Substitutions in a nanobody against a Simonsiella muelleri lipocalin-like domain-containing protein

Target sequence: MVKNFTLLTLFSVLLTACGTPSTSSSNTPKNTRLTESHFLGKWLITEGSTPACQEITTFLPNRTWIISSNKSRTAGIWSFNDKTQKLTMQFTSSNLQANCEGDKLDANDFNQIKGIDAVHAVRVTPQGLFVETLDANGKPNNDSYHLQKLP

Starting nanobody, numbered sequentially rather than by an antibody scheme: QVQLQESGGGLVQAGDSLRLSCAASGRTSRLKTLGWFRQAPGKEREFVAGIVWRINFTHYADFVKGRFTISRDNVKNTVYLQMNSLKPEDTAVYYCAAARRITVTFIEEKLDYWGQGTQVTVSS

Modelled complex:
Amino acid sequence: MVKNFTLLTLFSVLLTACGTPSTSSSNTPKNTRLTESHFLGKWLITEGSTPACQEITTFLPNRTWIISSNKSRTAGIWSFNDKTQKLTMQFTSSNLQANCEGDKLDANDFNQIKGIDAVHAVRVTPQGLFVETLDANGKPNNDSYHLQKLP
Amino acid sequence: QVQLQESGGGLVQAGDSLRLSCAASGRTSRLKTLGWFRQAPGKEREFVAGIVWRINFTHYADFVKGRFTISRDNVKNTVYLQMNSLKPEDTAVYYCAAARRITVTFIEEKLDYWGQGTQVTVSS
Repeated sequence: MVKNFTLLTLFSVLLTACGTPSTSSSNTPKNTRLTESHFLGKWLITEGSTPACQEITTFLPNRTWIISSNKSRTAGIWSFNDKTQKLTMQFTSSNLQANCEGDKLDANDFNQIKGIDAVHAVRVTPQGLFVETLDANGKPNNDSYHLQKLP
Repeated sequence: QVQLQESGGGLVQAGDSLRLSCAASGRTSRLKTLGWFRQAPGKEREFVAGIVWRINFTHYADFVKGRFTISRDNVKNTVYLQMNSLKPEDTAVYYCAAARRITVTFIEEKLDYWGQGTQVTVSS
């Protein structure tokens, strides 16, 4: 099991293009532009997932998203704003069943988080996406995770 | 298993600031909730501040709003409590606690893991 490490290596590789730039244009594309369709499908949340116990997020075209693990299904709505490049997700329902490690949402806790918008910045990585939750001022709050696309 | 270790306590004067750290080790990637609690001598342990992953949720006890800020460092697997404008009544042992579940009520029975505590003493 790879122990939960954020993948960092990254992407300064673009700057190693074999040409030797005199002043490289650093018009490097910090802006890999995402569109709504890029999110569609199933994604493994890699932090904490093992082959025996996976946490999967699914984005559907009808703006529904679902986190699933074993019998647990918690669903919500999502949107992606192409201009701001922000992903918004909120919970709307849950079957309150245990995930593969026996953890359950309590109904009282779920009722208190239902409908809260969580806003995220997203960027592309070689393995998929890196997602960072944003605070009310739009700054990353150090709550982040990786998504790896599943077939 | 998860182990939590608090640090950063000490003796300070009223009006000073102090930052507590809670370092988490072990199987930390499934943690969804982390909170700070405190216990003064002869009193029951009480909630101070909490943070829930993935939904950007923070909550503060009424007595500490505006003075304390909870934050997280994913690289170090550490959660902080920044305590400003400390008062003698903030003197207590401060505990870090965590759960694999999402909880926004921060009831002690829902927290799976507890640290050993760090003493904060605020003198007048």

All structures and effects described here come from a prediction model, not from measurement, and real binding may differ.

For this binder, p.Ser29Phe/p.Thr103Val is predicted to be binding-neutral. In CDR1, Phe29 rests against target Gly48, whereas serine lay against target Glu47. In CDR3, valine lacks the hydroxyl through which Thr103 hydrogen-bonded to target Asp109, so that bond appears dispensable here. The starting sequence remains the working design.

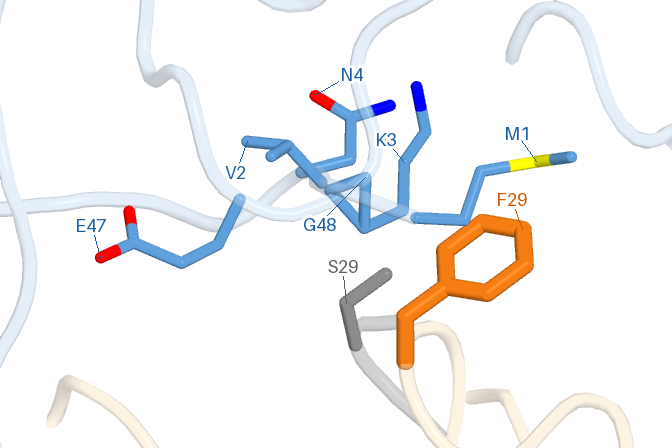
Close-up of p.Ser29Phe near target Glu47 and Gly48, with the old side chain gray, the new one orange and target residues blue. These views use one predicted model apiece and draw its polar contacts as dashes; some don't hold up in repeat predictions, and the text doesn't count them.

The predicted annotation for p.Arg30Asn is affinity-neutral. Arg30 in CDR1 forms a salt bridge with target Glu101 and a hydrogen bond to the target's Gly48 backbone; asparagine manages only a hydrogen bond to Glu101. As the binder shifts, its Arg27 takes over the salt bridge, which may compensate. The substitution is not kept.

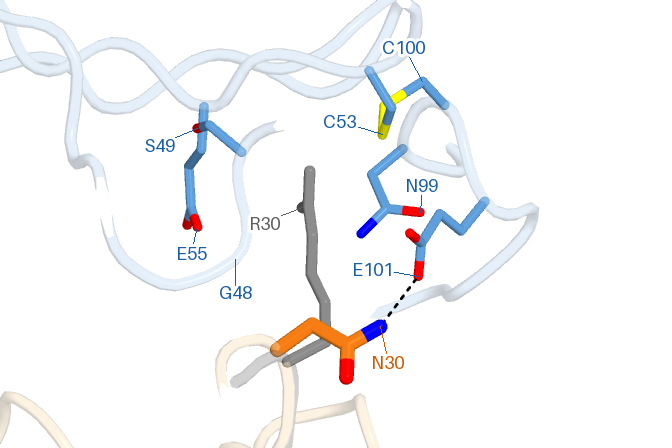
Position 30 in p.Arg30Asn, with target Gly48 and Glu101.

Relative to the working design, p.Asn56Gly/p.Val104Ser seems to leave modelled complex formation unaffected. Glycine in CDR2 gives up the hydrogen bonds of Asn56 to target Leu134 and Asn141. Ser104 in CDR3 loses valine's contact with target Ile113 but adds a hydrogen bond to the target's Asp109 backbone, while binder Phe57 settles against target Gln112 and Ile113. Gains and losses plausibly cancel, and neither substitution is retained.

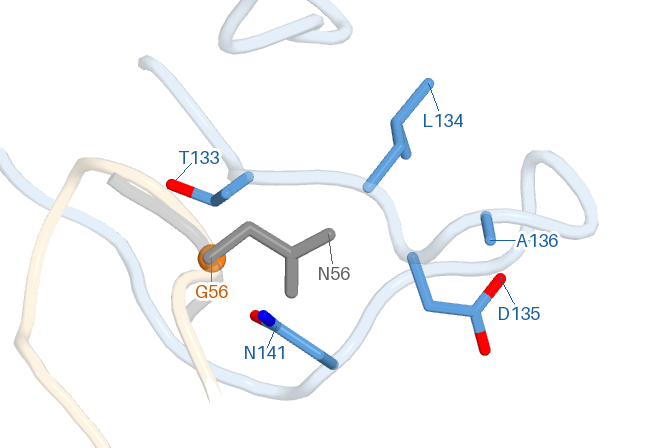
The p.Asn56Gly site beside target Thr133, Leu134 and Asn141.

The computed affinity class for p.Arg27Asn/p.Arg30Tyr is compromised. Position 27 has no stable target contact before or after, and Tyr30 loses arginine's hold on target Gly48 and Glu101. With both CDR1 arginines gone, Arg27 can no longer stand in for Arg30, a likely reason for the decline. The working design stays.

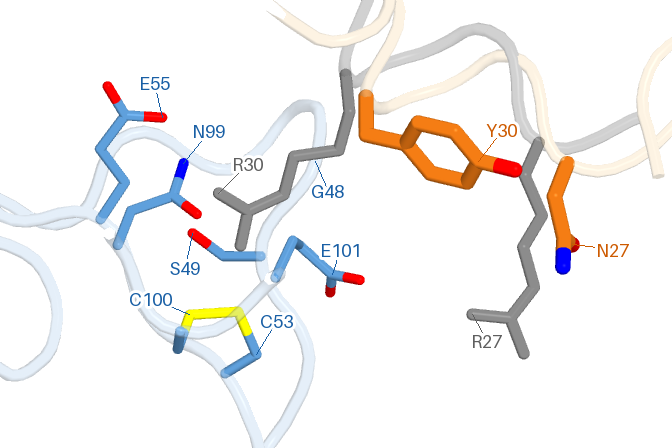
Close-up of p.Arg27Asn/p.Arg30Tyr, with target Gly48, Glu55 and Glu101.

With p.Phe57Leu/p.Arg101Val, the binder is expected to bind the target more readily. Phe57 in CDR2 only grazed target Ile116, and leucine has no lasting contact. Arg101 in CDR3 brushed target Lys104, a like charge, whereas valine sits against target Asp103. The binder repositions, its Arg54 gaining a salt bridge to target Asp143 and its Ile102 moving from target Leu105 to Ile113. Relief of repulsion may contribute, although the two substitutions cannot be separated. Both enter the working design.

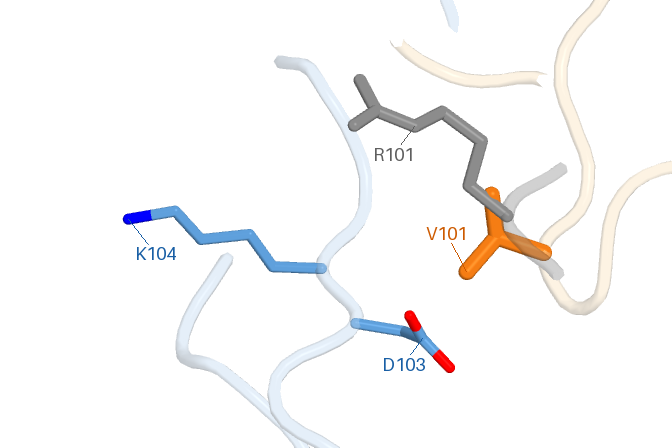
The p.Arg101Val site next to target Asp103 and Lys104.

For this binder, p.Thr105Tyr is predicted to hinder binding. Thr105 in CDR3 hydrogen-bonds to target Asp109 through both backbone and side chain. Tyrosine loses both bonds, instead lying against target Asn108 and Gln112 and hydrogen-bonding to the latter. The large ring apparently cannot replace a small hydroxyl side chain placed beside the carboxylate, so threonine stays.

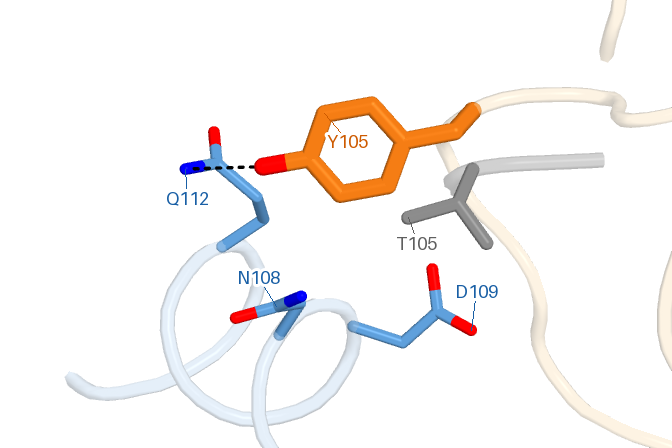
Position 105 in p.Thr105Tyr, with target Asn108, Asp109 and Gln112.

The modelled annotation for p.Lys32Tyr/p.Arg54Lys is affinity-reducing. Tyrosine in CDR1 removes the salt bridge between Lys32 and target Glu55. Lys54 in CDR2 preserves the bridge to target Asp143 but loses arginine's packing on target Tyr145. Either loss could explain the result, and the pair is discarded.

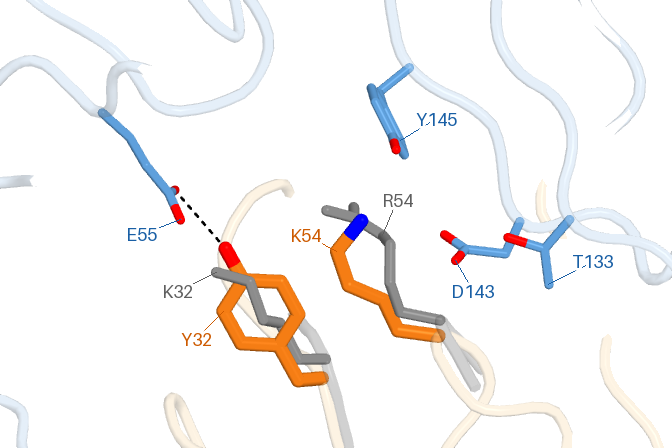
Close-up of p.Lys32Tyr/p.Arg54Lys, with target Glu55, Asp143 and Tyr145.

Relative to the working design, p.Lys32Arg seems to favor complex formation in the model. The salt bridge to target Glu55 persists, now through a guanidinium group, which offers more hydrogen-bond donors than lysine's amine. In the adjusted pose, binder Arg54 switches its bridge from target Asp143 to Glu55, and binder Arg30 trades its bridge to target Glu101 for a hydrogen bond to the target's Cys53 backbone. Binder Asp112 also moves clear of the like-charged target Asp103. The benefit belongs to this one substitution, though it may act through these rearrangements. Arg32 is carried forward.

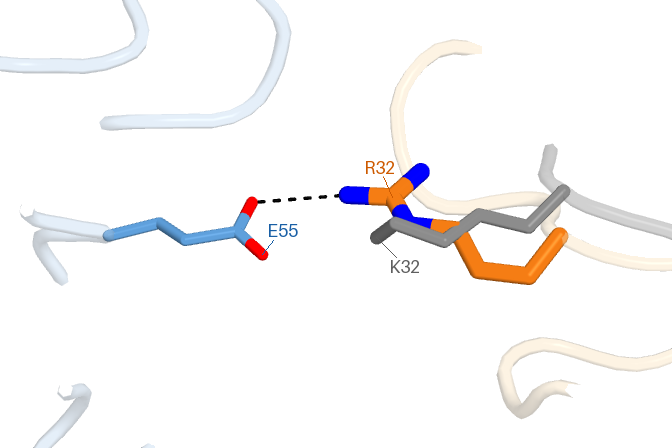
The p.Lys32Arg site facing target Glu55.

The predicted affinity class for p.Trp53Leu/p.Val101Pro is unaltered. Leu53 in CDR2 lies against target Asp143 as tryptophan did, and Pro101 keeps valine's contact with target Asp103, suggesting that neither contact needs a particular side chain. Binder Arg54 loses its bridge to target Glu55 and binder Thr105 a hydrogen bond to target Asp109, without an evident net cost. The working design is unchanged.

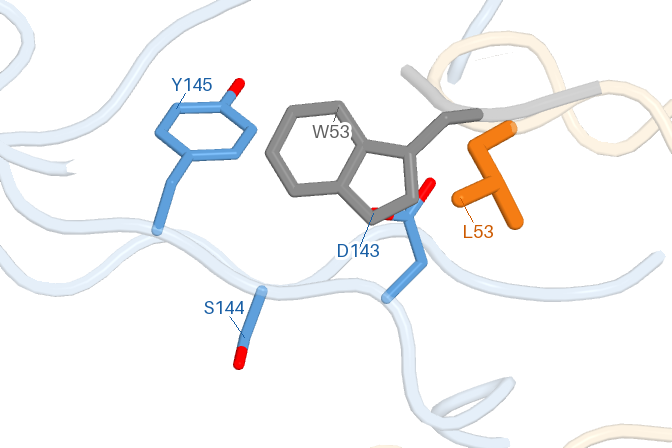
Position 53 in p.Trp53Leu, with target Asp143, Ser144 and Tyr145.

Given p.Ile102His/p.Lys110His, the binder is expected to bind far less readily. His102 still touches target Ile113, but puts a polar ring against a hydrophobic side chain. Histidine at 110, mostly uncharged at neutral pH, loses the salt bridges from lysine to target Asp106 and Asp109. The lost charge is the more visible damage, but either CDR3 substitution may contribute. Neither is kept.

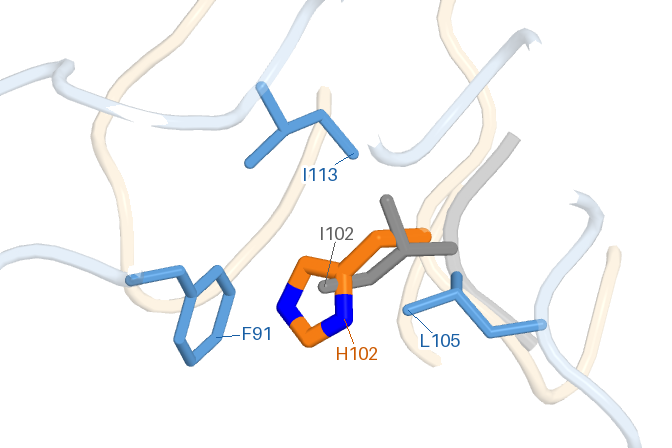
The p.Ile102His site among target Phe91, Leu105 and Ile113.

For this binder, p.Arg27Met/p.Arg32Leu hinders predicted binding. In the working design, Arg27 pairs with target Glu101 and Arg32 with target Glu55. Neither neutral replacement holds a target contact, and binder Arg54 also lets go of Glu55. This acidic surface appears to need positive partners, and both arginines stay.

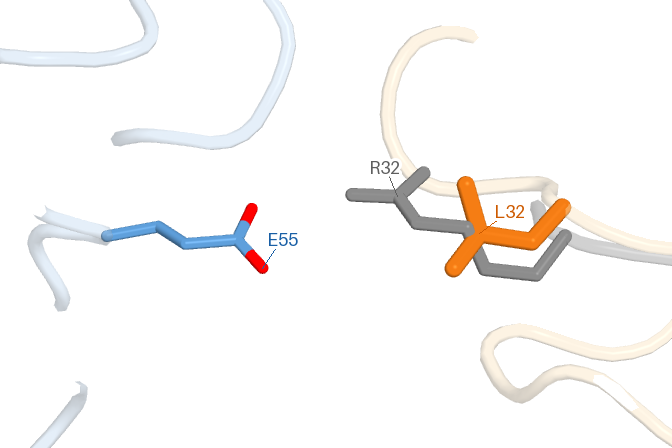
Close-up of p.Arg32Leu with target Glu55.

The computed annotation for p.Arg54Thr/p.Leu57Ile is affinity-reducing. Arg54 bridges to target Glu55, lies against target Tyr145 and makes a backbone hydrogen bond to target Asp143; short, neutral threonine maintains none of these. Leu57, which by now rests on target Ile116, becomes an isoleucine that hardly reaches it. The arginine is probably the greater loss, though it is not tested alone. The variant is dropped.

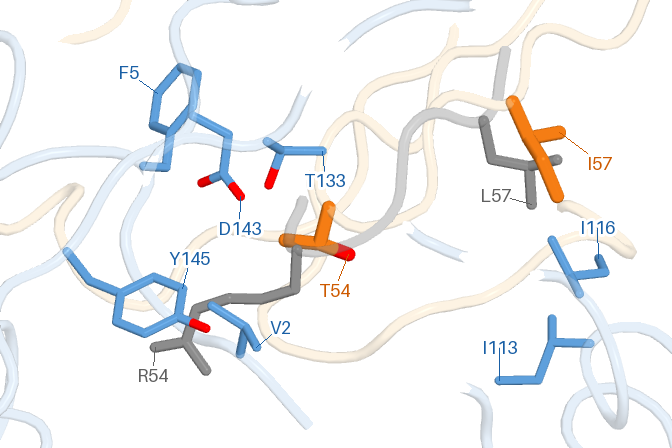
Close-up of p.Arg54Thr/p.Leu57Ile, with target Ile116, Asp143 and Tyr145.

Relative to the working design, p.Ser29Phe/p.Leu57Phe is predicted to strongly disfavor complex formation. Ser29 now hydrogen-bonds to the target's Gly48 backbone. Phenylalanine loses that bond while spreading over target Ile45, Glu47 and Gly48, and Phe57 loses leucine's contact with target Ile116. The binder shifts, and its Arg30 releases target Cys53. Neither substitution is adopted.

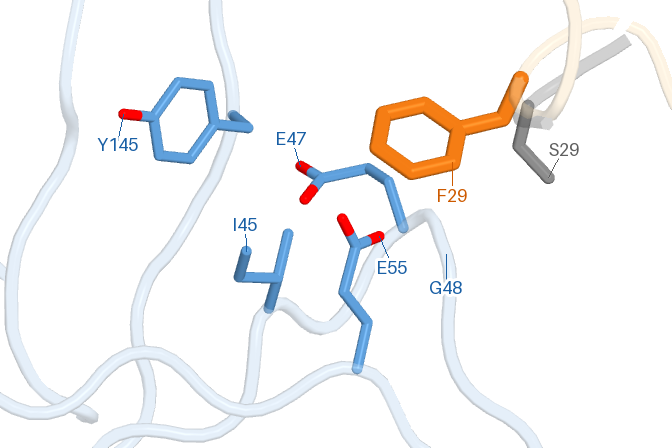
The p.Ser29Phe site with target Ile45, Glu47 and Gly48.

The modelled affinity class for p.Ser29Phe alone is severely compromised. The ring contacts target Ile45, Glu47 and Tyr145, but the bond to target Gly48 again disappears, as do the links from binder Arg27 to target Glu101 and from binder Arg30 to target Cys53. This substitution therefore suffices for a large decline. It was tolerated alongside p.Thr103Val in the starting design, perhaps because Ser29 had no hydrogen bond to lose in that pose. Serine remains.

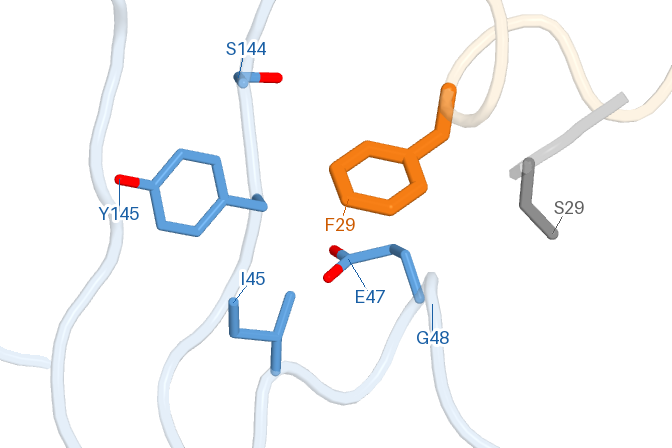
Position 29 in p.Ser29Phe, with target Ile45, Glu47 and Tyr145.

Carrying p.Val52Tyr, the binder is expected to bind less readily. Val52 in CDR2 has no stable target contact, and tyrosine only skims target Asp143. Binder Asn56 loses its hydrogen bond to target Asn141, and binder Thr105 loses both of its bonds to target Asp109. The added bulk may act indirectly by displacing the loops. Valine is retained.

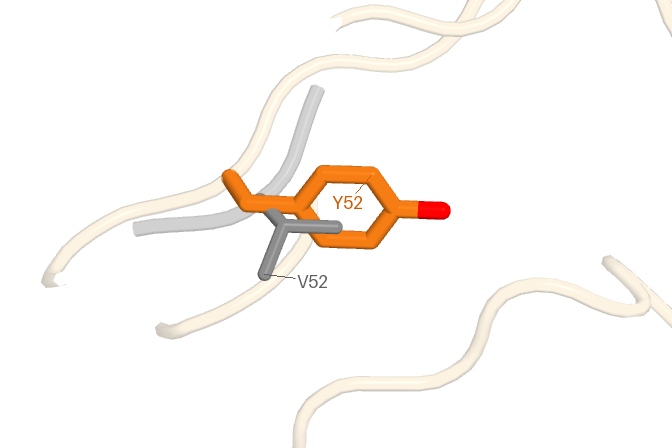
The p.Val52Tyr site, with no target residue close enough to be drawn.

For this binder, p.Trp53Leu/p.Leu111Phe is predicted to help binding. Leu53 touches target Asn142 as well as Asp143, while position 111 in CDR3 has no steady target contact with either side chain. The backbones of binder Val52 and Arg54 now hydrogen-bond to target Asn142, and Arg54 regains its bridge to target Asp143, although binder Arg27 releases target Glu101. A smaller residue at 53 may let CDR2 settle closer, but p.Trp53Leu brought no gain alongside p.Val101Pro, so an indirect role for Phe111 is also possible. Both join the working design.

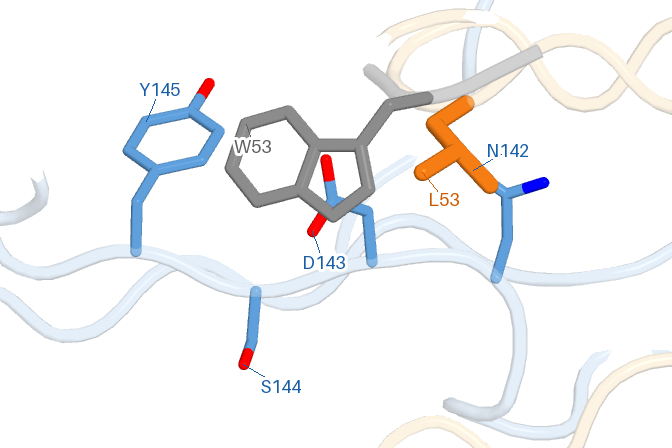
The p.Trp53Leu site beside target Asn142 and Asp143.

The predicted annotation for p.Ile51Thr is affinity-reducing. Ile51 only brushes target Asn142, and threonine makes no stable contact. Binder residues 52 to 54 all lose their contacts with target Asn142, and new hydrogen bonds to target His120, Asn141 and Asp143 apparently do not compensate. Isoleucine may support the shape of CDR2, and it stays.

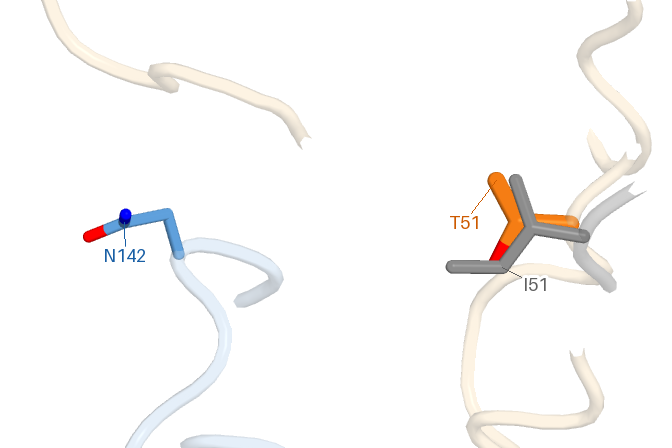
Position 51 in p.Ile51Thr, with target Asn142.

The best design overall carries p.Lys32Arg/p.Trp53Leu/p.Phe57Leu/p.Arg101Val/p.Leu111Phe. It is predicted to bind far better than the starting nanobody, with a confidently modelled interface.

Final sequence: QVQLQESGGGLVQAGDSLRLSCAASGRTSRLRTLGWFRQAPGKEREFVAGIVLRINLTHYADFVKGRFTISRDNVKNTVYLQMNSLKPEDTAVYYCAAARVITVTFIEEKFDYWGQGTQVTVSS

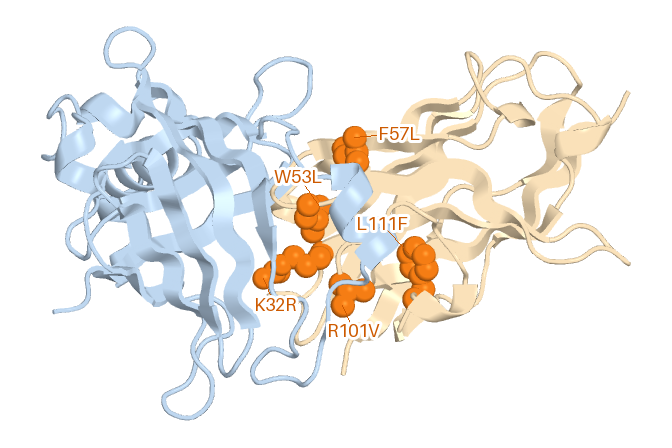
The whole final complex, with the target pale blue, the binder pale orange and side chains that differ from the start as orange spheres.

The predictions favor a binder that meets this target's acidic residues with well-placed positive charges: arginine at 32 for target Glu55, arginine at 54 for target Glu55 and Asp143, and lysine at 110 for target Asp106 and Asp109. Binder Arg100 pairs with target Asp103, though it was never varied. Positive charge is not useful everywhere, since the favored design has neutral valine at 101, where arginine lay near target Lys104.

The model also favors small hydroxyl residues at two sites, Ser29 for the target's Gly48 backbone and Thr105 beside target Asp109. Aliphatic binder residues Ile55, Leu57 and Ile102 cover the hydrophobic surface around target Leu105, Ile113 and Ile116. Binder Ile51, Val52 and Leu53 suit a CDR2 that lies against target Asn142, with framework Arg72 and Asn74 alongside. In this pose, the predictions argue against bulky aromatics at binder positions 29, 52 and 105, threonine at 51, neutral residues at 32, 54 and 110, and removing both Arg27 and Arg30, with the caution that the evidence on charge removal comes from paired substitutions.